# Mutating a minibinder against UPF0125 protein EA419_11040

The starting design is a helical minibinder of 94 residues that rests mainly with its second and fourth helices against its target, UPF0125 protein EA419_11040. All structures here are models, and the effects on binding are computed estimates that have not been tested experimentally.

Target sequence: MNEKALQVEVAAGLPDRQLVIPLILPSGATVQDALAAANLPGRMPGLEINPACIGVFGRLSALDRPLADGDRVEVYRPLKADPKEVRRQLAELERSSKKG

Starting design: SSYKEFIKSFKGISDENYIEAINEAGDIIDEYIFSGDGIEEMIKEIKGLGFNDEQIKNALEIRKRQYIEQYKDDKEEIKEFEKFEKKVYKLLKQ

The two are predicted to dock like this:
């Protein structure tokens, strides 16, 4: 079987740095294969990986997308706040500040 | 046309920082979608991180996906994001 190895990376953004894991994968490897090989849950316990929210070069990507040599798979941070709860709190703050 | 071109397209963002910059852009988007005001200032803030118009659109799409995954049973929340998204895209065309 003819295989041409791919040099790819999996990266995650942290508040003060970027974690980058270099990988060598067989030709035909996908985004999902890179994620599995990187083992981010083992390296960053408590990191939640959303398989619907994985990117390549700043754009969302499907897990079954074949990788090209030099690709970087990007894991983005989950939502920092609950948008629905924040919106409710802002509405209450505005009602409170209108006393007069 | 490659990773090198992608990184060069950011202004002042290094290879070591851009993913967290994307995360930060998403946090800024959250601030403005919640208020419903100041989208021009939001765009200015994100450009201050080193983003161009296309990169702002990409960051918005990433945050939208996270929103959809969290609120897929709440059509009103998704609809509000879509209204916000349209306003942002309109301003970026200018």
């Amino acid at each position: 079987m003819n295989e041409k190895a791919l040099q790819v990376e999996v990266a995650a953004g942290l508040p003060d740095r970027q974690l980058v894991i270099p990988l060598i994968l067989p030709s035909g490897a996908t985004v999902q294969d890179a994620l599995a090989a990187a083992n981010l849950p083992g390296r960053m316990p408590g990191l939640e990986i959303n398989p619907a929210c994985i990117g390549v070069f700043g754009r969302l990507s499907a897990l079954d997308r074949p990788l090209a040599d030099g690709d970087r798979v990007e894991v983005y941070r989950p939502l920092k706040a609950d948008p629905k709860e924040v919106r409710r709190q802002l509405a209450e703050l505005e009602r409170s500040s209108k006393k007069g | 046309s490659s990773y090198k071109e992608f990184i060069k397209s950011f202004k002042g963002i290094s290879d070591e920082n851009y993913i967290e910059a994307i995360n930060e852009a998403g946090d800024i988007i959250d601030e403005y979608i919640f208020s419903g005001d100041g989208i021009e200032e939001m765009i200015k803030e994100i450009k201050g991180l080193g983003f161009n118009d296309e990169q702002i659109k990409n960051a918005l799409e990433i945050r939208k996906r996270q929103y959809i995954e969290q609120y897929k049973d709440d059509k009103e929340e998704i609809k509000e994001f879509e209204k916000f998204e349209k306003k942002v895209y309109k301003l970026l065309k200018q």

On helix 2, the binder's Y18, I19 and I22 cover the target's strands, while its E20 and D27 form salt bridges with target R77. Helix 4 lies along target loops that include C53, L60 and L79. From helix 1, the binder's Y3 and F6 lean on target F57.

Each variant is built on and compared with the baseline, the best design so far.

## E16D

Does E16D make the binder less sticky toward the target? No, it is predicted to be about equally sticky. This loop residue only grazes target Q18, and shortening it while keeping its charge doesn't alter that. The starting design remains the baseline.

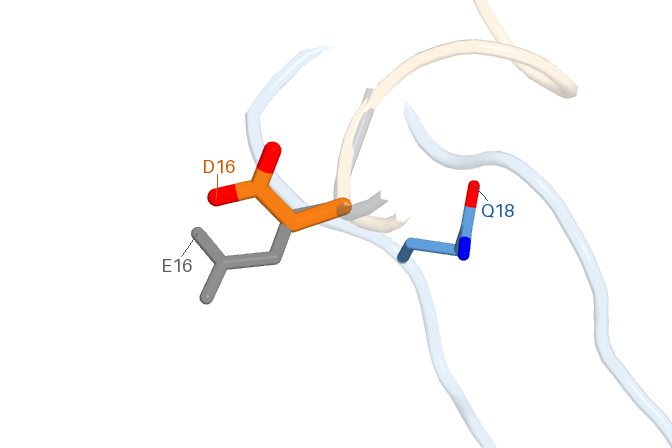
E16D near target Q18, with the old side chain in gray, the new one in orange and the target in blue. These views use one predicted model apiece and draw its polar contacts as dashes; the description keeps to bonds found in a majority of the models.

## Y3R/F34Y

Does Y3R/F34Y make the binder bind better? Yes, predicted binding goes up. In helix 1, arginine gives up tyrosine's hydrogen bond to target R72 but stays against target F57 and gains a salt bridge with target E9. That pairing may offset the like charge of R72 nearby. Loop residue 34 moves from target P83 and V86 to R87. Either mutation could be responsible, and both join the baseline.

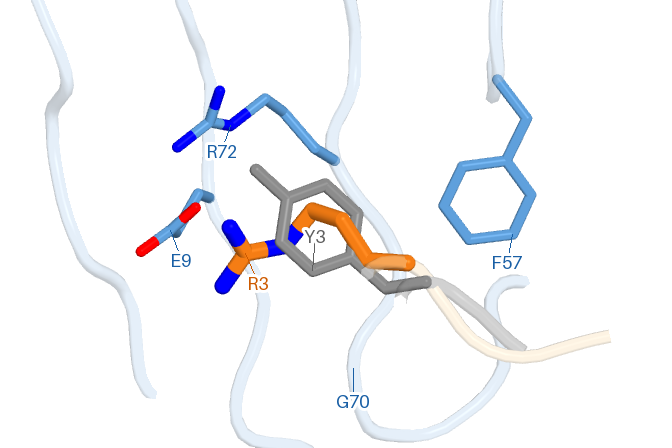
Y3R among target E9, F57, G70 and R72.

## E16S/Y18N

What does E16S/Y18N do to binding? It impairs predicted binding. On helix 2, N18 hydrogen bonds to target R72 and E74 but lacks the tyrosine's packing against them. In the loop, S16 gains a backbone hydrogen bond to target Q18 as the binder's D15 loses its own. Polar contacts may be a poor substitute for the ring, though neither mutation is isolated. Both are dropped.

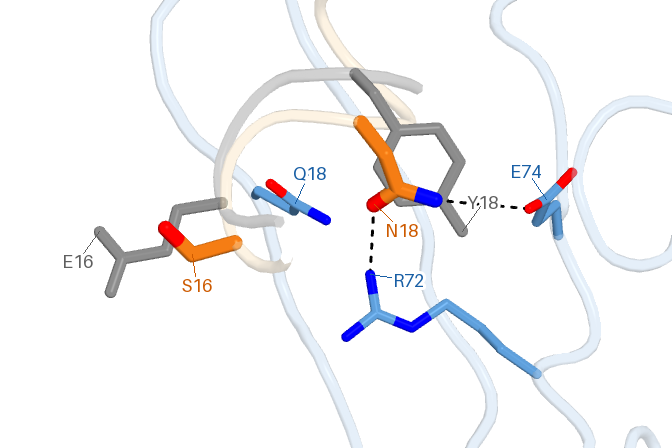
Y18N and E16S beside target Q18, R72 and E74.

## I7V/E69K

With I7V/E69K, does the binder become less sticky? No, the models make it stickier. On helix 4, E69 rests on target A52, whereas K69 lies against target N50 and forms a salt bridge with target E48. The binder's R65 and Q66 also gain hydrogen bonds to N50. Position 7 in helix 1 has no stable target contact either way, so the charge reversal is the likelier cause, though unproven. Both mutations carry forward.

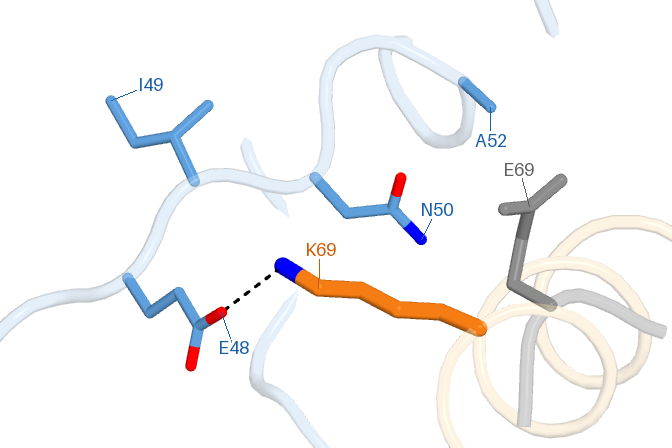
E69K beside target E48, I49, N50 and A52.

## R3L/Y67H

Does R3L/Y67H improve binding? No, it is predicted to bind worse. L3 nestles against target V56, F57 and R59 but cannot pair with target E9. On helix 4, the smaller H67 keeps target L79 and lets go of P83. The salt bridge from binder K69 to target E48 also disappears, so lost charge pairing may contribute. The baseline stays.

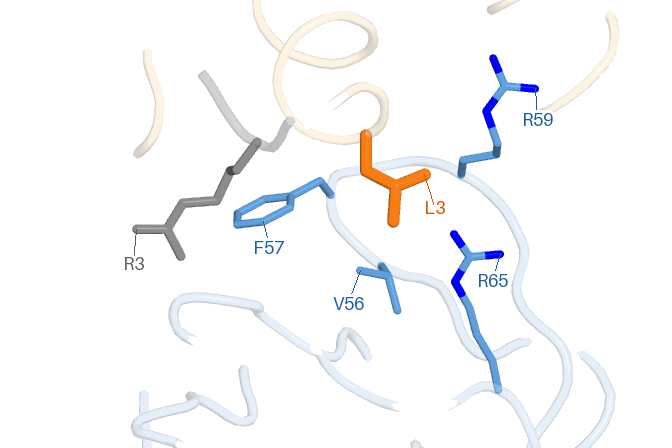
R3L near target V56, F57, R59 and R65, with the old binder laid onto the new pose.

## A59V

How does A59V affect binding? It weakens predicted binding. Neither residue at this helix 4 position holds a contact with the target, so the contacts don't explain the result. Branched valine generally suits helices less well than alanine, which is one possible reason. A59 is kept.

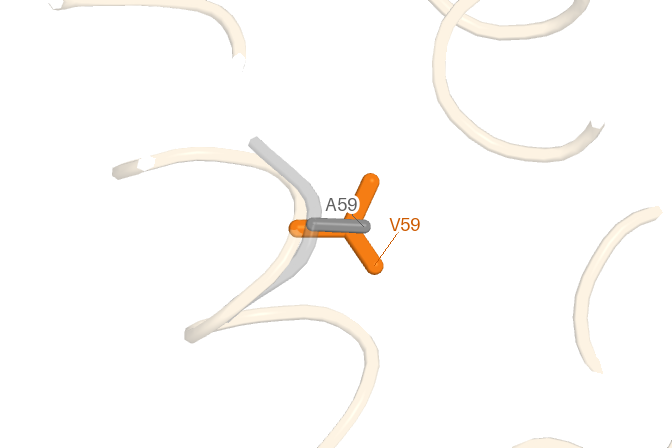
A59V, with no target residue close enough to draw.

## Q66N/K69S

Does Q66N/K69S loosen the binder's grip? Yes, it is predicted to be far less sticky. On helix 4, the shorter N66 keeps most of glutamine's contacts but loses the hydrogen bond to the backbone of target Y76. S69 hydrogen bonds to target N50 and gives up the salt bridge with target E48. The binder's R65 also loses hydrogen bonds to target N50 and A52, suggesting that this network depends on long side chains. Neither mutation is kept.

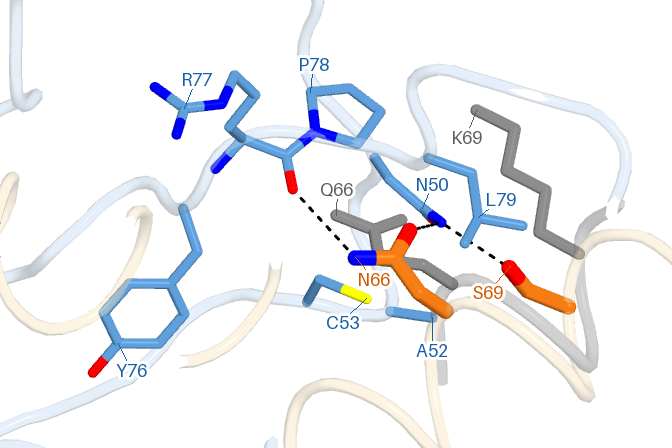
Q66N and K69S with target N50, A52, C53 and Y76 through L79.

## E16N/Q66W

Does E16N/Q66W help the binder hold its target? No, modeled binding is worse. W66 spreads over more of the target, including E48 and N50, but lacks glutamine's hydrogen bonds to target N50 and Y76. N16 gains a backbone hydrogen bond to target Q18, while the binder's D15 and I19 lose theirs. The added packing apparently fails to cover these losses, and the baseline stands.

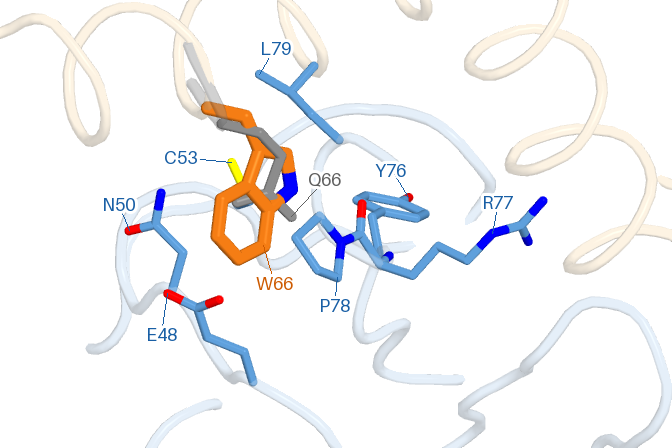
Q66W among target E48, N50, C53 and Y76 through L79.

## E24Q

What does E24Q do to binding? It leaves predicted binding about unchanged. This helix 2 residue only brushes target R77, charged or neutral, so its charge seems to matter little. E24 stays.

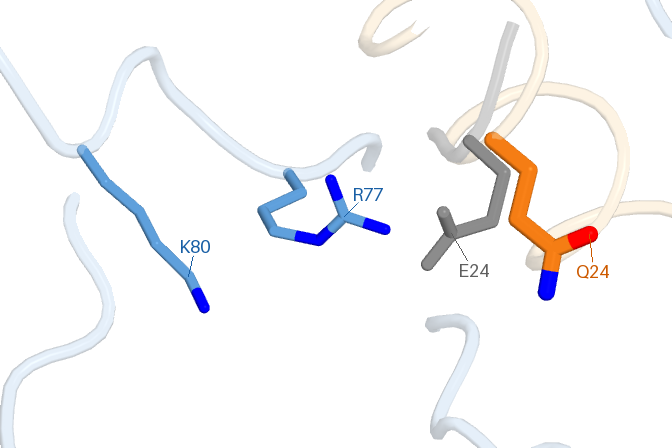
E24Q near target R77 and K80.

## R3Y

Is the binder less sticky with R3Y? Yes, it is predicted to be less sticky. The restored tyrosine rests on target F57 and R72, but the salt bridge with target E9 is gone. This lone reversal shows that the models prefer arginine here, plausibly for that charge pair, which leucine also lacks. R3 remains.

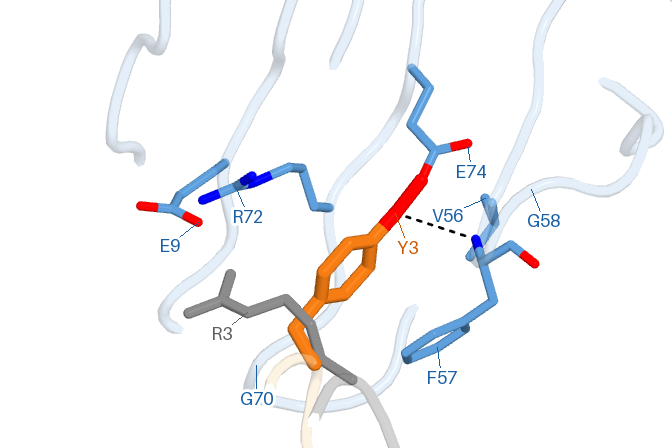
R3Y with target residues including E9, F57, R72 and E74.

## F6M/I33L

Does F6M/I33L make the binder bind better? No, predicted binding falls. In helix 1, F6 covers target F57 and G58, while M6 touches only F57. Position 33 in helix 2 swaps a glancing contact with target P83 for one with R87. A flat ring may fit over the glycine better than a flexible chain does, although I33L could also contribute. Both are discarded.

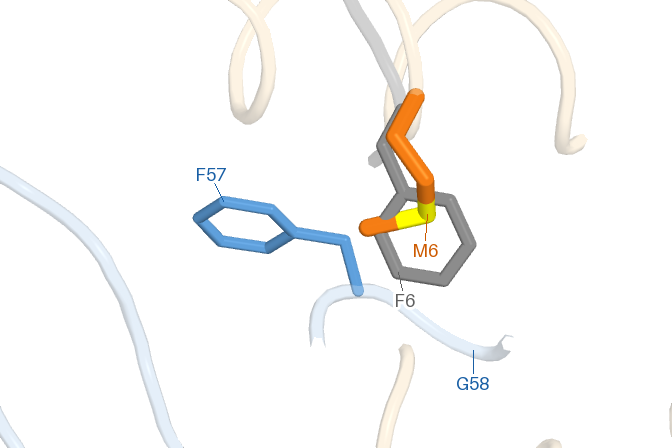
F6M beside target F57 and G58.

## Y18V/E20F

What is the effect of Y18V/E20F? It impairs binding in the models. V18 hardly reaches target E74, losing tyrosine's hydrogen bond there and its packing on target R72. F20 forfeits the salt bridge with target R77 and only skims target L14 and P15. Both helix 2 positions lose contacts, so either could explain the drop. The baseline is unchanged.

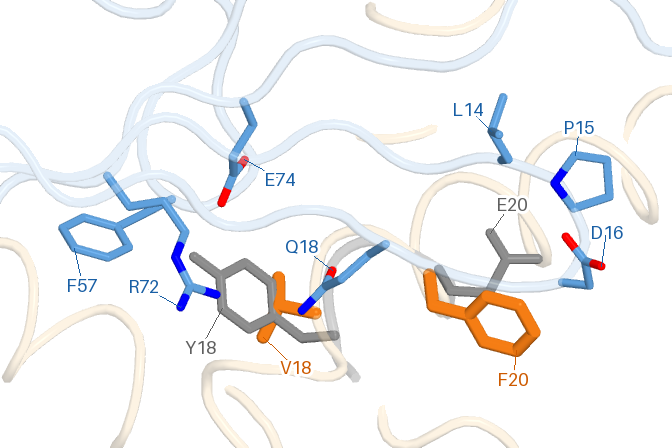
E20F and Y18V with target residues including L14, P15, Q18, R72 and E74.

## I19L/N23H

Does I19L/N23H make the binder less sticky? No, it is expected to be about as sticky. On helix 2, L19 keeps most of isoleucine's packing but loses target G13 and a backbone hydrogen bond to target Q18. H23 preserves the hydrogen bond to the backbone of target R77 and adds packing on target G13 and Y76. Gains and losses may cancel, and neither mutation is adopted.

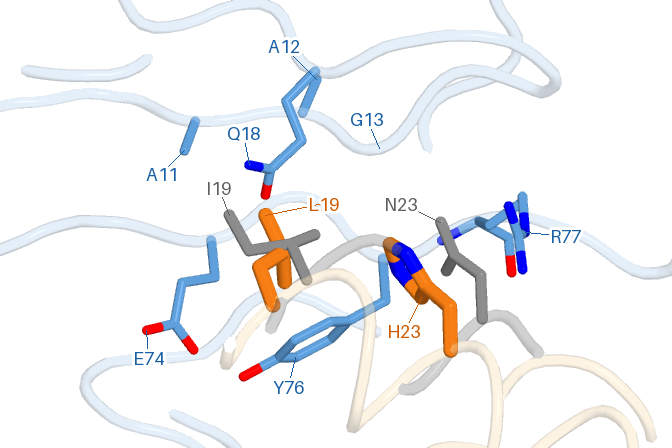
I19L and N23H with target A11 through G13, Q18, E74, Y76 and R77.

## Q66N/Y67L

Does Q66N/Y67L strengthen binding? No, it is predicted to bind far worse. N66 loses the hydrogen bonds to the backbone of target Y76 and R77, along with contact to P78. L67 leaves target L79 and scarcely meets P83. Both variants containing Q66N fall sharply, which points to glutamine's reach, although that mutation is never tested alone. The baseline holds.

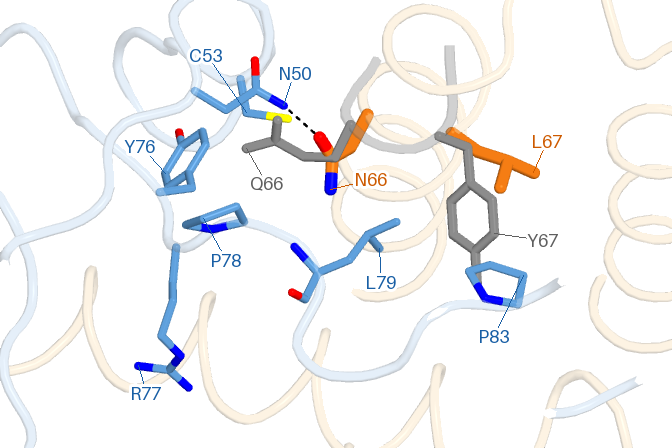
Q66N and Y67L with target N50, C53, Y76 through L79 and P83.

## Q55N

What does Q55N do to binding? It enhances predicted binding. Neither amide at this helix 4 position has a lasting target contact, and the binder's E77 even loses its salt bridge with target R87. The contacts leave the gain unexplained. Q55N joins the baseline.

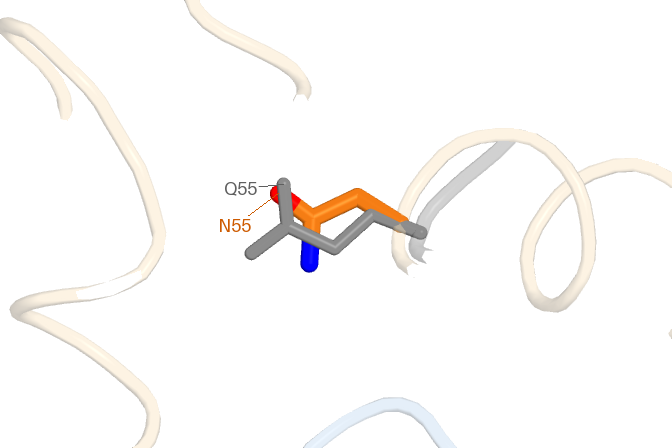
Q55N, with no target residue near enough to show.

## S2W/Q70N

With S2W/Q70N, does the binder lose stickiness? Yes, the predicted loss is large. In helix 1, W2 settles against target F57, which serine only grazes. On helix 4, N70 keeps target L79 but loses its packing and hydrogen bond with target D82. The binder's Q66 also loses its hydrogen bond to target Y76. The shorter amide may be at fault, but so may the bulky tryptophan. Neither carries forward.

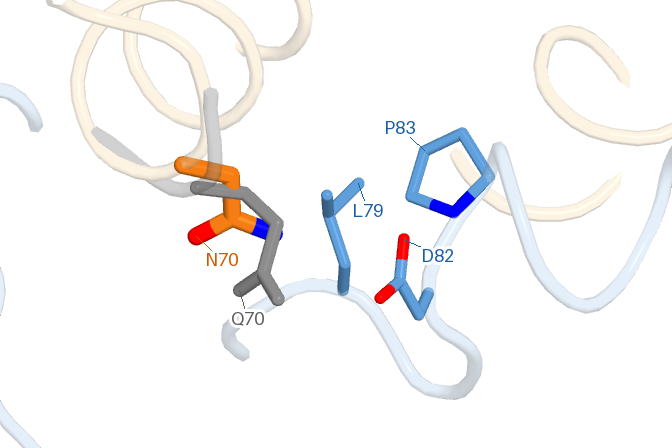
Q70N beside target L79, D82 and P83.

## E24Q/D53N

Does E24Q/D53N make the binder bind better? No, predicted binding stays about the same. Position 24 still only brushes target R77, and position 53 in helix 4 has no consistent target contact before or after. Both charges appear dispensable, and the baseline is retained.

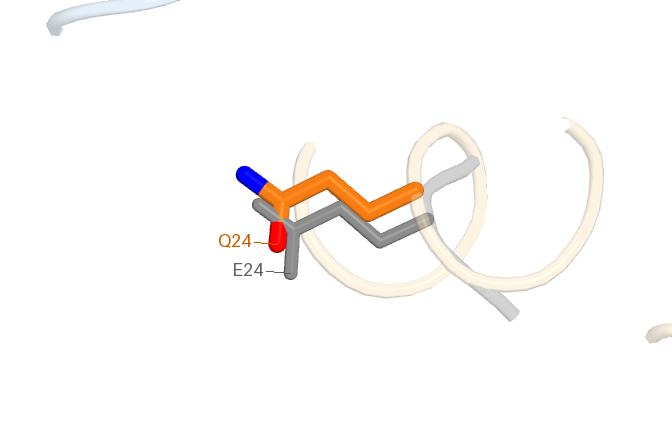
E24Q, with no target residue close enough to appear.

## Y3R/I7V/F34Y/Q55N/E69K

The best design overall carries these five mutations. It is predicted to bind far better than the starting design, and its interface is modeled with confidence.

Final design: SSRKEFVKSFKGISDENYIEAINEAGDIIDEYIYSGDGIEEMIKEIKGLGFNDENIKNALEIRKRQYIKQYKDDKEEIKEFEKFEKKVYKLLKQ

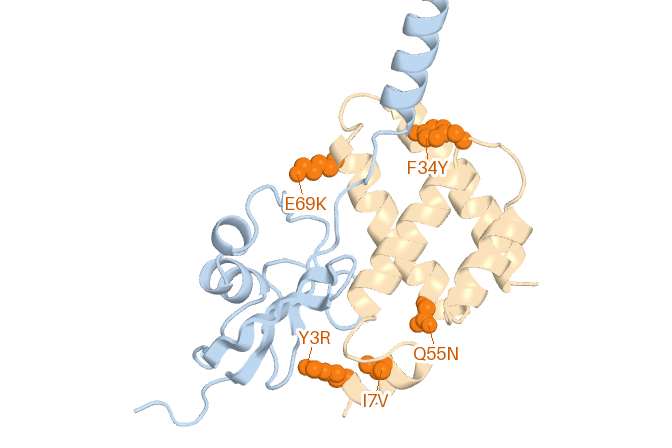
The whole final complex, with the target in pale blue, the binder in pale orange and the side chains that differ from the start as orange spheres.

## What this target wants from a binder

The predictions favor long, positive side chains beside the target's acids: the binder's R3 at target E9 and, less certainly, its K69 at target E48. The binder's acidic D15, E20, D27, E54 and D74 pair with basic target residues, though none is tested alone.

For packing, the favored design keeps aromatic rings at binder position 6, over target F57 and G58, and position 18, against target E74. It places a branched hydrophobic residue at 19 on the target's strands and tyrosine at 67 on target L79. The models also appear to prefer glutamines at binder positions 66 and 70, long enough to hydrogen bond to the target's Y76 and R77 backbone and to its D82, respectively.

The predictions argue against shortening those glutamines, removing those rings, trading salt bridges for hydrophobic contacts or putting valine at binder position 59. Much of this evidence comes from paired mutations, so the clearest single preferences on the binder are arginine over tyrosine at 3, alanine over valine at 59 and asparagine over glutamine at 55.